# Mutating a minibinder against the arginine repressor

The target is the arginine repressor of Gammaproteobacteria, a DNA-binding regulator of arginine metabolism. The site of interest combines a largely hydrophobic helical surface with neighboring loops and several charged residues.

Target sequence: MTSTRKQKESLLVQAFKRLLKEQCYGSQGQLAEALASQGFEDMSQAKISRLLSKLGAVKTRNTNNEMIYILPDELAVPKSKQSIESVVLSVKHNQMQIILKTGIGAAPLISRMLDSMGESAGILGTLAGDDTIFIAPVDVDNIEEITVSIRNLLAVKDEQ

Starting minibinder, 85 residues: SREELEEFLESLLDETDLLADVQYVLQAIIYNMLATAESEEEAKRKYRQFREAFPRFLIEEGVDFEELDRIFEKGLEKHVELEAQ

This is the structural model for those sequences.
């Protein structure tokens, strides 16, 4: 038997997706009201925002020129499933900066992970694009050690 | 097979309340730990190092450490089972 908690979350997510597919809701308050009418009453704005983020919903204009939330597949934007080993592809340096390459879309999250380690781990800061992270070492004299440490922590295969 | 381990880890992470991108990145890192470790002991050491390096990130993303530990342990057991085939 499935967990009651997991079962309730699945029903909530399904109801939320159904609302987004109606393409009629332009505010989180409207979404919260619609969910409440379906029995999901304790939906704060923070919870709605988290659901929108979890599903990757975007705000766009409908055919009536009204701003609404929709699911990404409503934009006909293709997504391809990446192999798990292609999420963190490489960590290299040029004696000045460390470059980490990721699968598409993974760089921002991995960048936040690295920033959470702080300067004591040798990371001064990071800057992420879609699939690339620039990592500034605290001390360039230690750049090889820092690069190897990052490779090990993210379990990247050692293939230069 | 590699796909079997990936699918197993995916199914375990799908049972969590974590955001999808968090699940995906955690799945990838745990998979890599299991795939690159030369022994069960090394895999456990890599996991401990990961857990200790990113505690602030994990807390901020709402990761339940006991559940993550169980996911890693089940993944390791599955990996050993698949290697024995």
């Amino acid at each position: 038997m499935t967990s009651t908690r997991k079962q309730k979350e699945s029903l909530l997510v399904q109801a939320f997706k159904r609302l987004l597919k109606e393409q009629c809701y332009g505010s989180q308050g409207q979404l919260a009201e619609a969910l409440a009418s379906q029995g999901f009453e304790d939906m704060s704005q923070a919870k709605i925002s988290r659901l929108l983020s979890k599903l990757g919903a975007v705000k766009t204009r409908n055919t009536n020129n009204e701003m609404i939330y929709i699911l990404p597949d409503e934009l006909a934007v293709p997504k391809s499933k990446q192999s798990i080993e292609s999420v963190v592809l490489s960590v290299k340096h040029n004696q000045m900066q460390i470059i980490l390459k990721t699968g598409i879309g993974a760089a921002p999250l991995i960048s936040r992970m690295l920033d959470s380690m702080g300067e004591s781990a040798g990371i001064l800061g990071t800057l992420a694009g879609d699939d690339t992270i620039f990592i500034a070492p605290v001390d360039v004299d230690n750049i090889e050690e820092i690069t190897v440490s990052i490779r090990n922590l993210l379990a990247v295969k050692d293939e230069q | 097979s590699r796909e079997e381990l990936e699918e197993f880890l995916e199914s375990l992470l799908d049972e969590t309340d974590l955001l999808a991108d968090v699940q995906y990145v955690l799945q990838a890192i745990i998979y890599n730990m299991l795939a690159t470790a030369e022994s069960e002991e090394e895999a456990k050491r890599k996991y401990r190092q990961f857990r200790e390096a990113f505690p602030r990130f994990l807390i901020e993303e709402g990761v339940d450490f006991e559940e993550l530990d169980r996911i890693f342990e089940k993944g390791l057991e599955k990996h050993v089972e698949l290697e024995a085939q």

The binder's helix 2 lies across target I84, V87, L109 and M113, while helix 3 covers target M113, M117 and L153. Every structure and binding outcome here is a computational prediction, not a measurement. Each round mutates the current lead, the best design so far.

## Round 1: Y24H + A35R + R56K

This mutant should bind more avidly than the starting design, and it becomes the current lead. On helix 2, H24 keeps tyrosine's contact with target V87 but trades I84 for V77. Binder R35 and K56 only graze the target. As the binder shifts, its E10 pairs with target K79 and its Y31 hydrogen-bonds to target E85, while its D17 loses a salt bridge to target R5. No single mutation can take the credit.

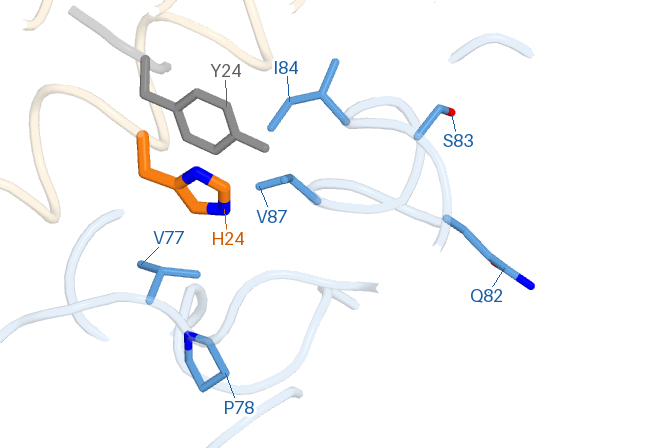
Y24H near target V77, I84 and V87, with the old side chain gray, the new one orange and target residues blue. Throughout, dashed lines are the polar contacts of just the one model drawn; the description keeps to bonds found in a majority of the models.

## Round 2: D21W + Q27M + F54W

Under these mutations, predicted binding is far worse, with no reliable placement of the binder. In the current lead, D21 touches target L109, Q27 touches target I84, and F54 sits among target M113, M117 and L153. Two bulky tryptophans may overcrowd this interface.

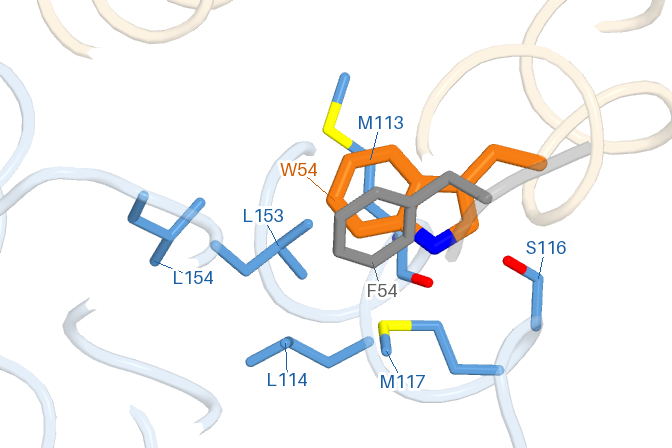
F54W beside target M113, M117 and L153.

## Round 3: E6Y + I29F + F57L

This variant is predicted to be strongly affinity-lowering, and its pose is uncertain. Beforehand, binder E6 meets target I84, while binder I29 and F57 both meet target M113. Enlarging one of that methionine's neighbors and shrinking another could spoil the fit.

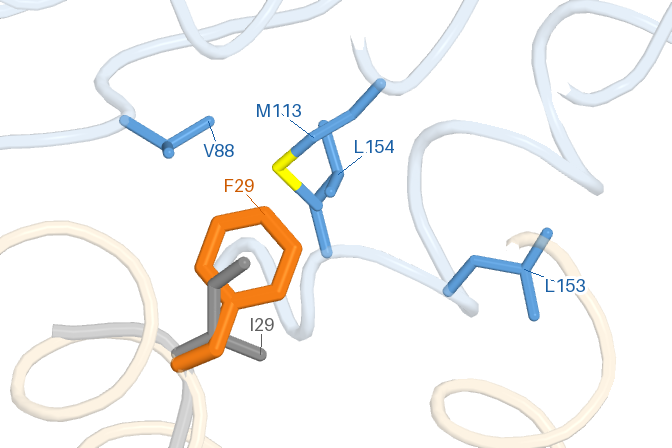
I29F overlaid on the current lead's pose, near target V88, M113 and L154.

## Round 4: T16D + H24I + Y31H

The computed effect on binding is sharply negative, and no convincing complex emerges. Binder T16 has no lasting contact to lose, so suspicion falls on replacing H24, which rests on target V77 and V87, and Y31, which engages target I84 and E85.

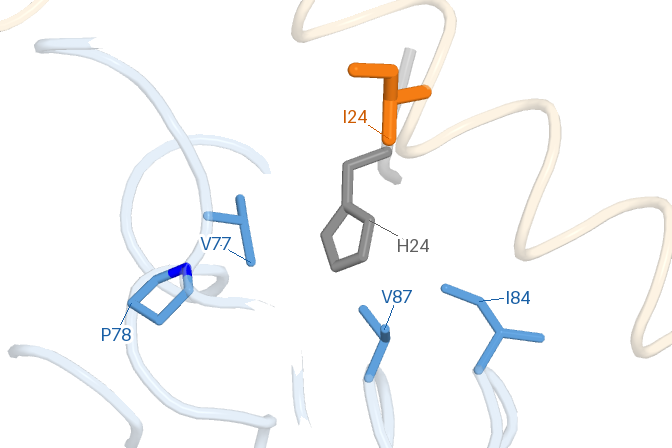
H24I overlaid on the current lead's pose, near target V77 and V87.

## Round 5: R2E + H24F + N32R

These mutations make predicted binding weaker. Binder F24 lies against target I84 and V87, and binder R32 adds a hydrogen bond to the backbone of target V88. However, R2E puts a negative charge beside target E85. That repulsion, or the shifted pose, may outweigh the new bond.

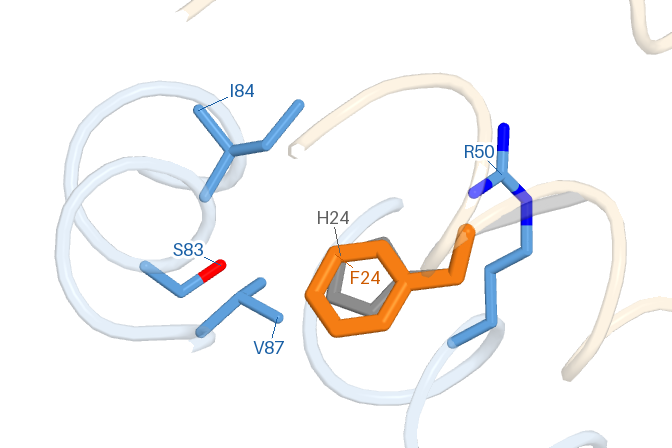
H24F near target I84 and V87, with the old binder superimposed on the new pose.

## Round 6: D21G + M33Y + K56S

This mutant should bind less avidly than the current lead. Binder Y33 gains a hydrogen bond to the backbone of target L153, but G21 nearly lets go of target L109, and S56 remains peripheral. The shift also brings binder R35 near target K157. Thinner packing and like charges are both plausible costs.

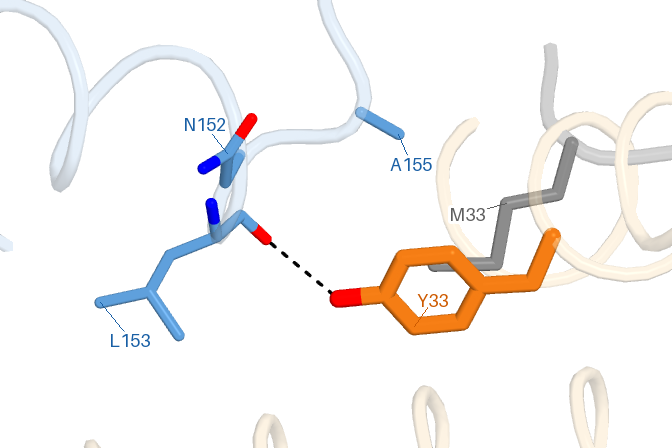
M33Y beside target N152, L153 and A155.

## Round 7: E15D + I29L + F54Y

Under these conservative-looking changes, predicted binding is much worse, without a dependable pose. Binder E15 has no steady contact, but I29 and F54 both touch target M113. Their hydrophobic surroundings may tolerate different branching or an added hydroxyl poorly.

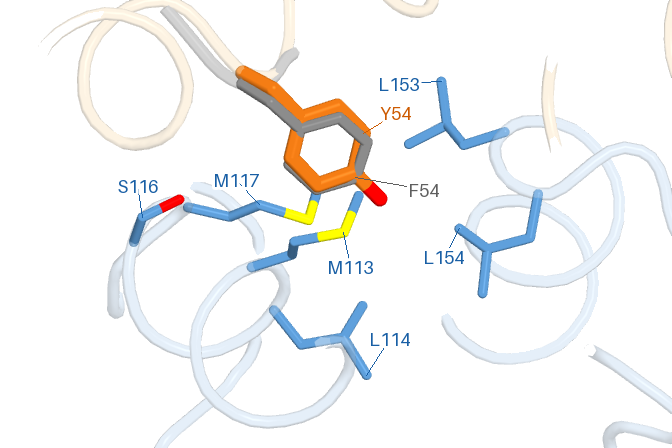
F54Y overlaid on the current lead's pose, near target M113, M117 and L153.

## Round 8: E6A + D17G + N32R

This variant is predicted to be affinity-enhancing and becomes the current lead. Binder R32 retains asparagine's contact with target A155 and hydrogen-bonds to the backbone of target E85 and V88. Arginine's reach and multiple donors suit exposed loop carbonyls. This may offset A6's lighter touch on target I84 and the loss of binder E10's salt bridge, while G17 makes no steady contact. N32R also appears in round 5, so its companions evidently matter.

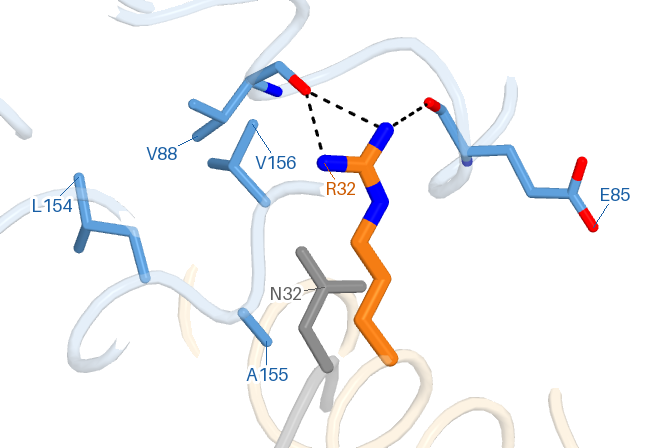
N32R beside target E85, V88 and A155.

## Round 9: F8A + Y31F + K44R

The expected effect on binding is strongly negative. Binder F31 keeps target I84 but loses E85, hydrogen bond included, and binder D21 slips off target L109. Binder positions 8 and 44 have no stable target contact before or after. Removing the large F8 might disturb the binder's own fold, though the contacts cannot establish that.

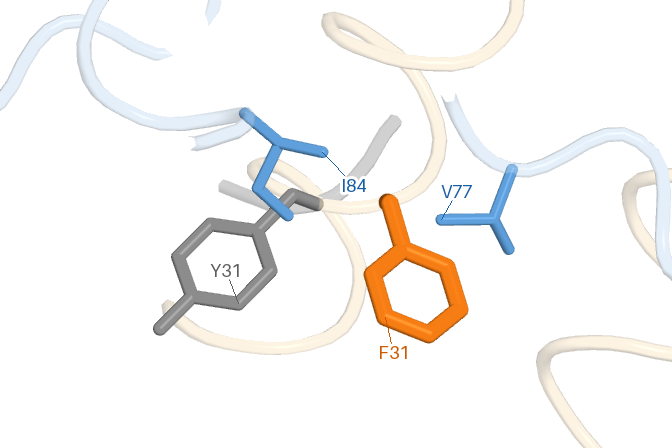
Y31F near target V77 and I84, with the old binder superimposed.

## Round 10: R2E + L19R + D21G

These mutations make little difference to predicted binding, so the current lead stays. Binder E2 and D14 form salt bridges with target K81 and K17, respectively. Meanwhile, binder R19 approaches the positive target R112, G21 only brushes target L109, and binder Y31 loses its hydrogen bond. Gains and losses may roughly cancel.

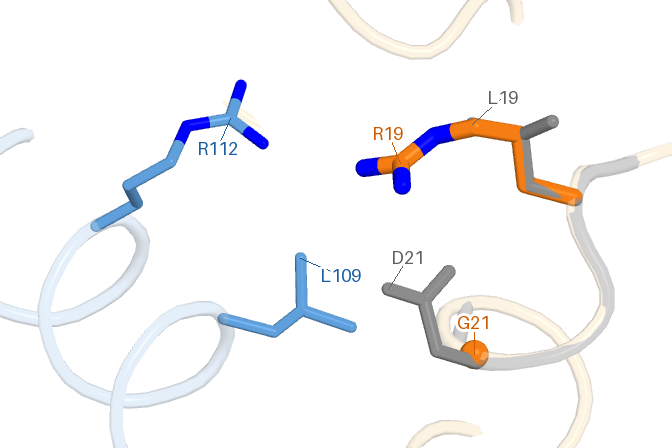
L19R and D21G near target L109 and R112, with the old binder superimposed.

## Round 11: D14A + Y31F + P55R

This mutant should bind more avidly than the current lead, which it replaces. Binder F31 lies against target I84 and E85, so tyrosine's hydrogen bond appears dispensable. In the adjusted pose, binder H24, V25 and I29 gain target K79, M113 and L154, respectively. Neither A14 nor R55 steadily touches the target, but replacing aspartate and proline could stabilize their helices.

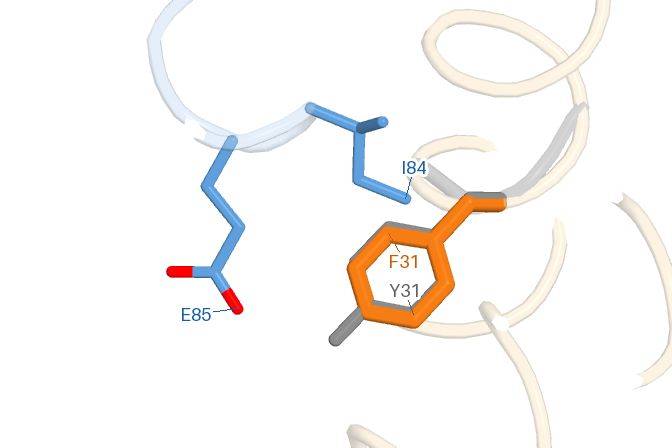
Y31F beside target I84 and E85, with the old binder superimposed.

## Round 12: A14I + F54I + E61D

Under these mutations, modelled binding is worse. Binder I54 retains target M113 and M117 but loses L114, L153 and L154, which the phenyl ring reaches. That seems the likeliest cost, since binder D61 preserves the salt bridge to target R112 and binder I14 stays off the interface.

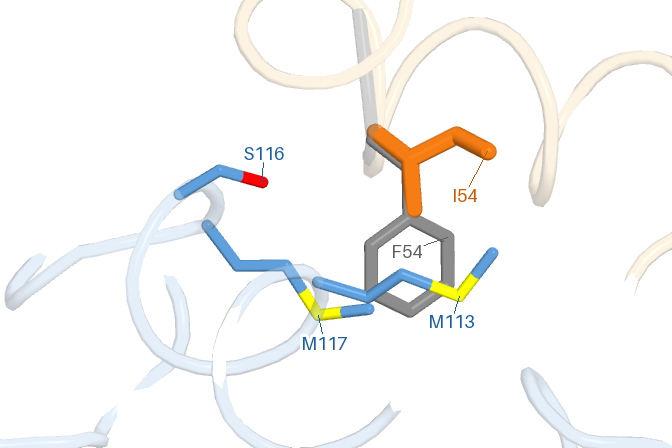
F54I near target M113 and M117, with the old binder superimposed.

## Round 13: A20G + D21P + V22R

This variant is computed to be severely affinity-lowering. Binder G20 loses target D73, P21 only skims target L109, and R22, though still on L109, brings positive charge near target R112. Binder H24 also leaves target I84 and V87. Repulsion and a reshaped start of helix 2 could both contribute.

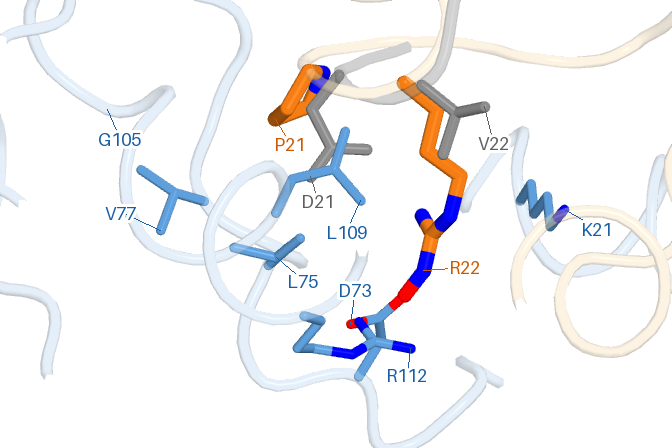
V22R and D21P near target D73, L109 and R112, with the old binder superimposed.

## Round 14: V25M + F50L + K56R

The predicted effect on binding is heavily negative. Binder M25 loses valine's contact with target I110, and L50 no longer reaches target M113, while binder R56 stays marginal. Binder R32 also drops its bond to target V88, suggesting that altered central packing unsettles the edge.

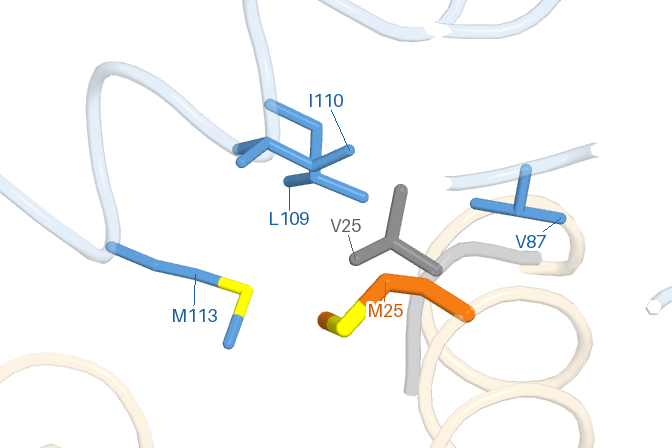
V25M among target V87, L109, I110 and M113.

## Round 15: M33V + F50L + F57Y

These mutations make predicted binding much weaker. Binder Y57 keeps phenylalanine's partners and V33 remains peripheral, but L50 again misses target M113, and binder I29 loses target L154. Two large setbacks implicate F50L, although neither isolates it.

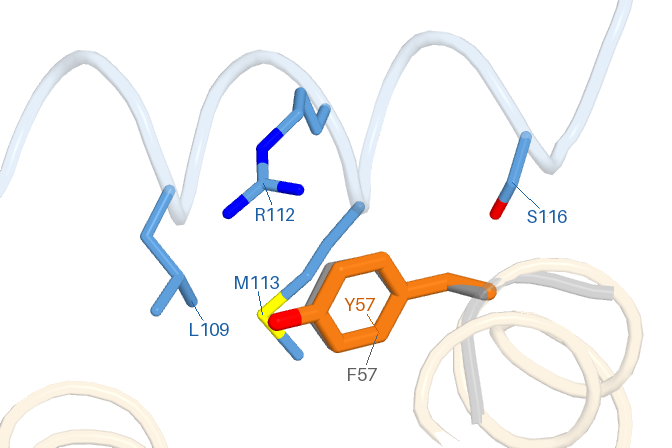
F57Y beside target L109, R112 and M113, with the old binder superimposed.

## Round 16: A6G + H24N + A53S

This mutant should bind less avidly than the current lead. Where binder H24 nestles against target K79, I84 and V87, asparagine only grazes V77 and V87. Binder G6 and S53 keep similar contacts. Losing the ring may matter, as may swapping helix-friendly alanines for poorer helix formers.

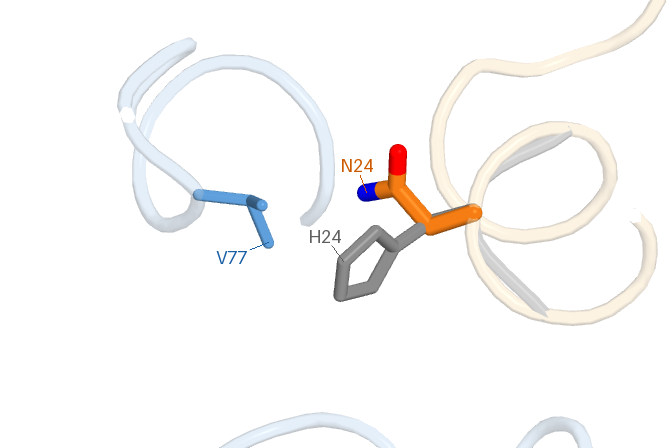
H24N near target V77, with the old binder superimposed.

## Round 17: A28V + F57S + E61Q

Under these mutations, expected binding is far worse. Binder S57 keeps target M113 but loses L109 and R112, and neutral Q61 trades the salt bridge with target R112 for contact with L109. Binder V28 still meets target I84 and V87. A looser grip by helix 3 is a reasonable explanation.

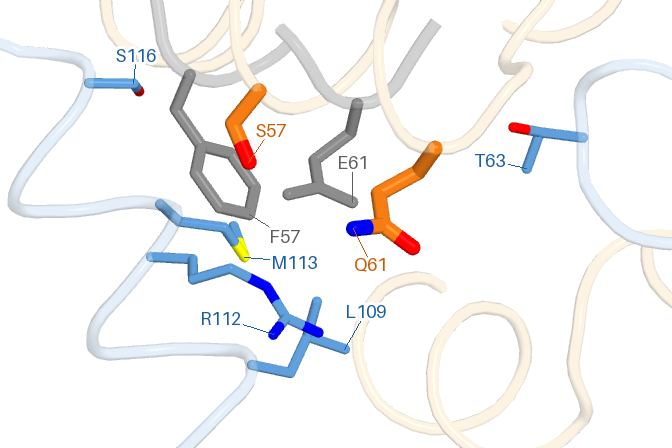
F57S and E61Q beside target L109, R112 and M113.

## The final design

The round 11 design is the best overall, with far better predicted binding than the start. It carries E6A + D14A + D17G + Y24H + Y31F + N32R + A35R + P55R + R56K.

Final sequence: SREELAEFLESLLAETGLLADVQHVLQAIIFRMLRTAESEEEAKRKYRQFREAFRKFLIEEGVDFEELDRIFEKGLEKHVELEAQ

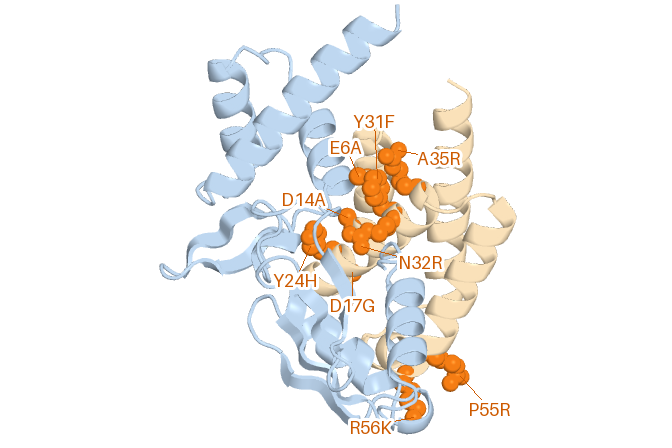
The final complex, with the target pale blue, the binder pale orange and side chains that differ from the start as orange spheres.

## What this target wants

Because mutations come in groups, individual preferences are inferences. The predictions favor close hydrophobic packing around target M113, supplied by binder V25 and phenylalanines at 50, 54 and 57, with binder I29 against nearby target L154. Along the target's loop around I84, they favor histidine at binder position 24, a small alanine at 28, an aromatic ring at 31 and an arginine at 32 that reaches the backbone. An acidic residue at binder position 61 complements target R112.

The predictions disfavor sets of mutations that resize the central hydrophobic residues or make them polar, replace binder H24, or put both glycine and proline early in helix 2. They also suggest avoiding negative charge beside target E85 and positive charge beside target R112.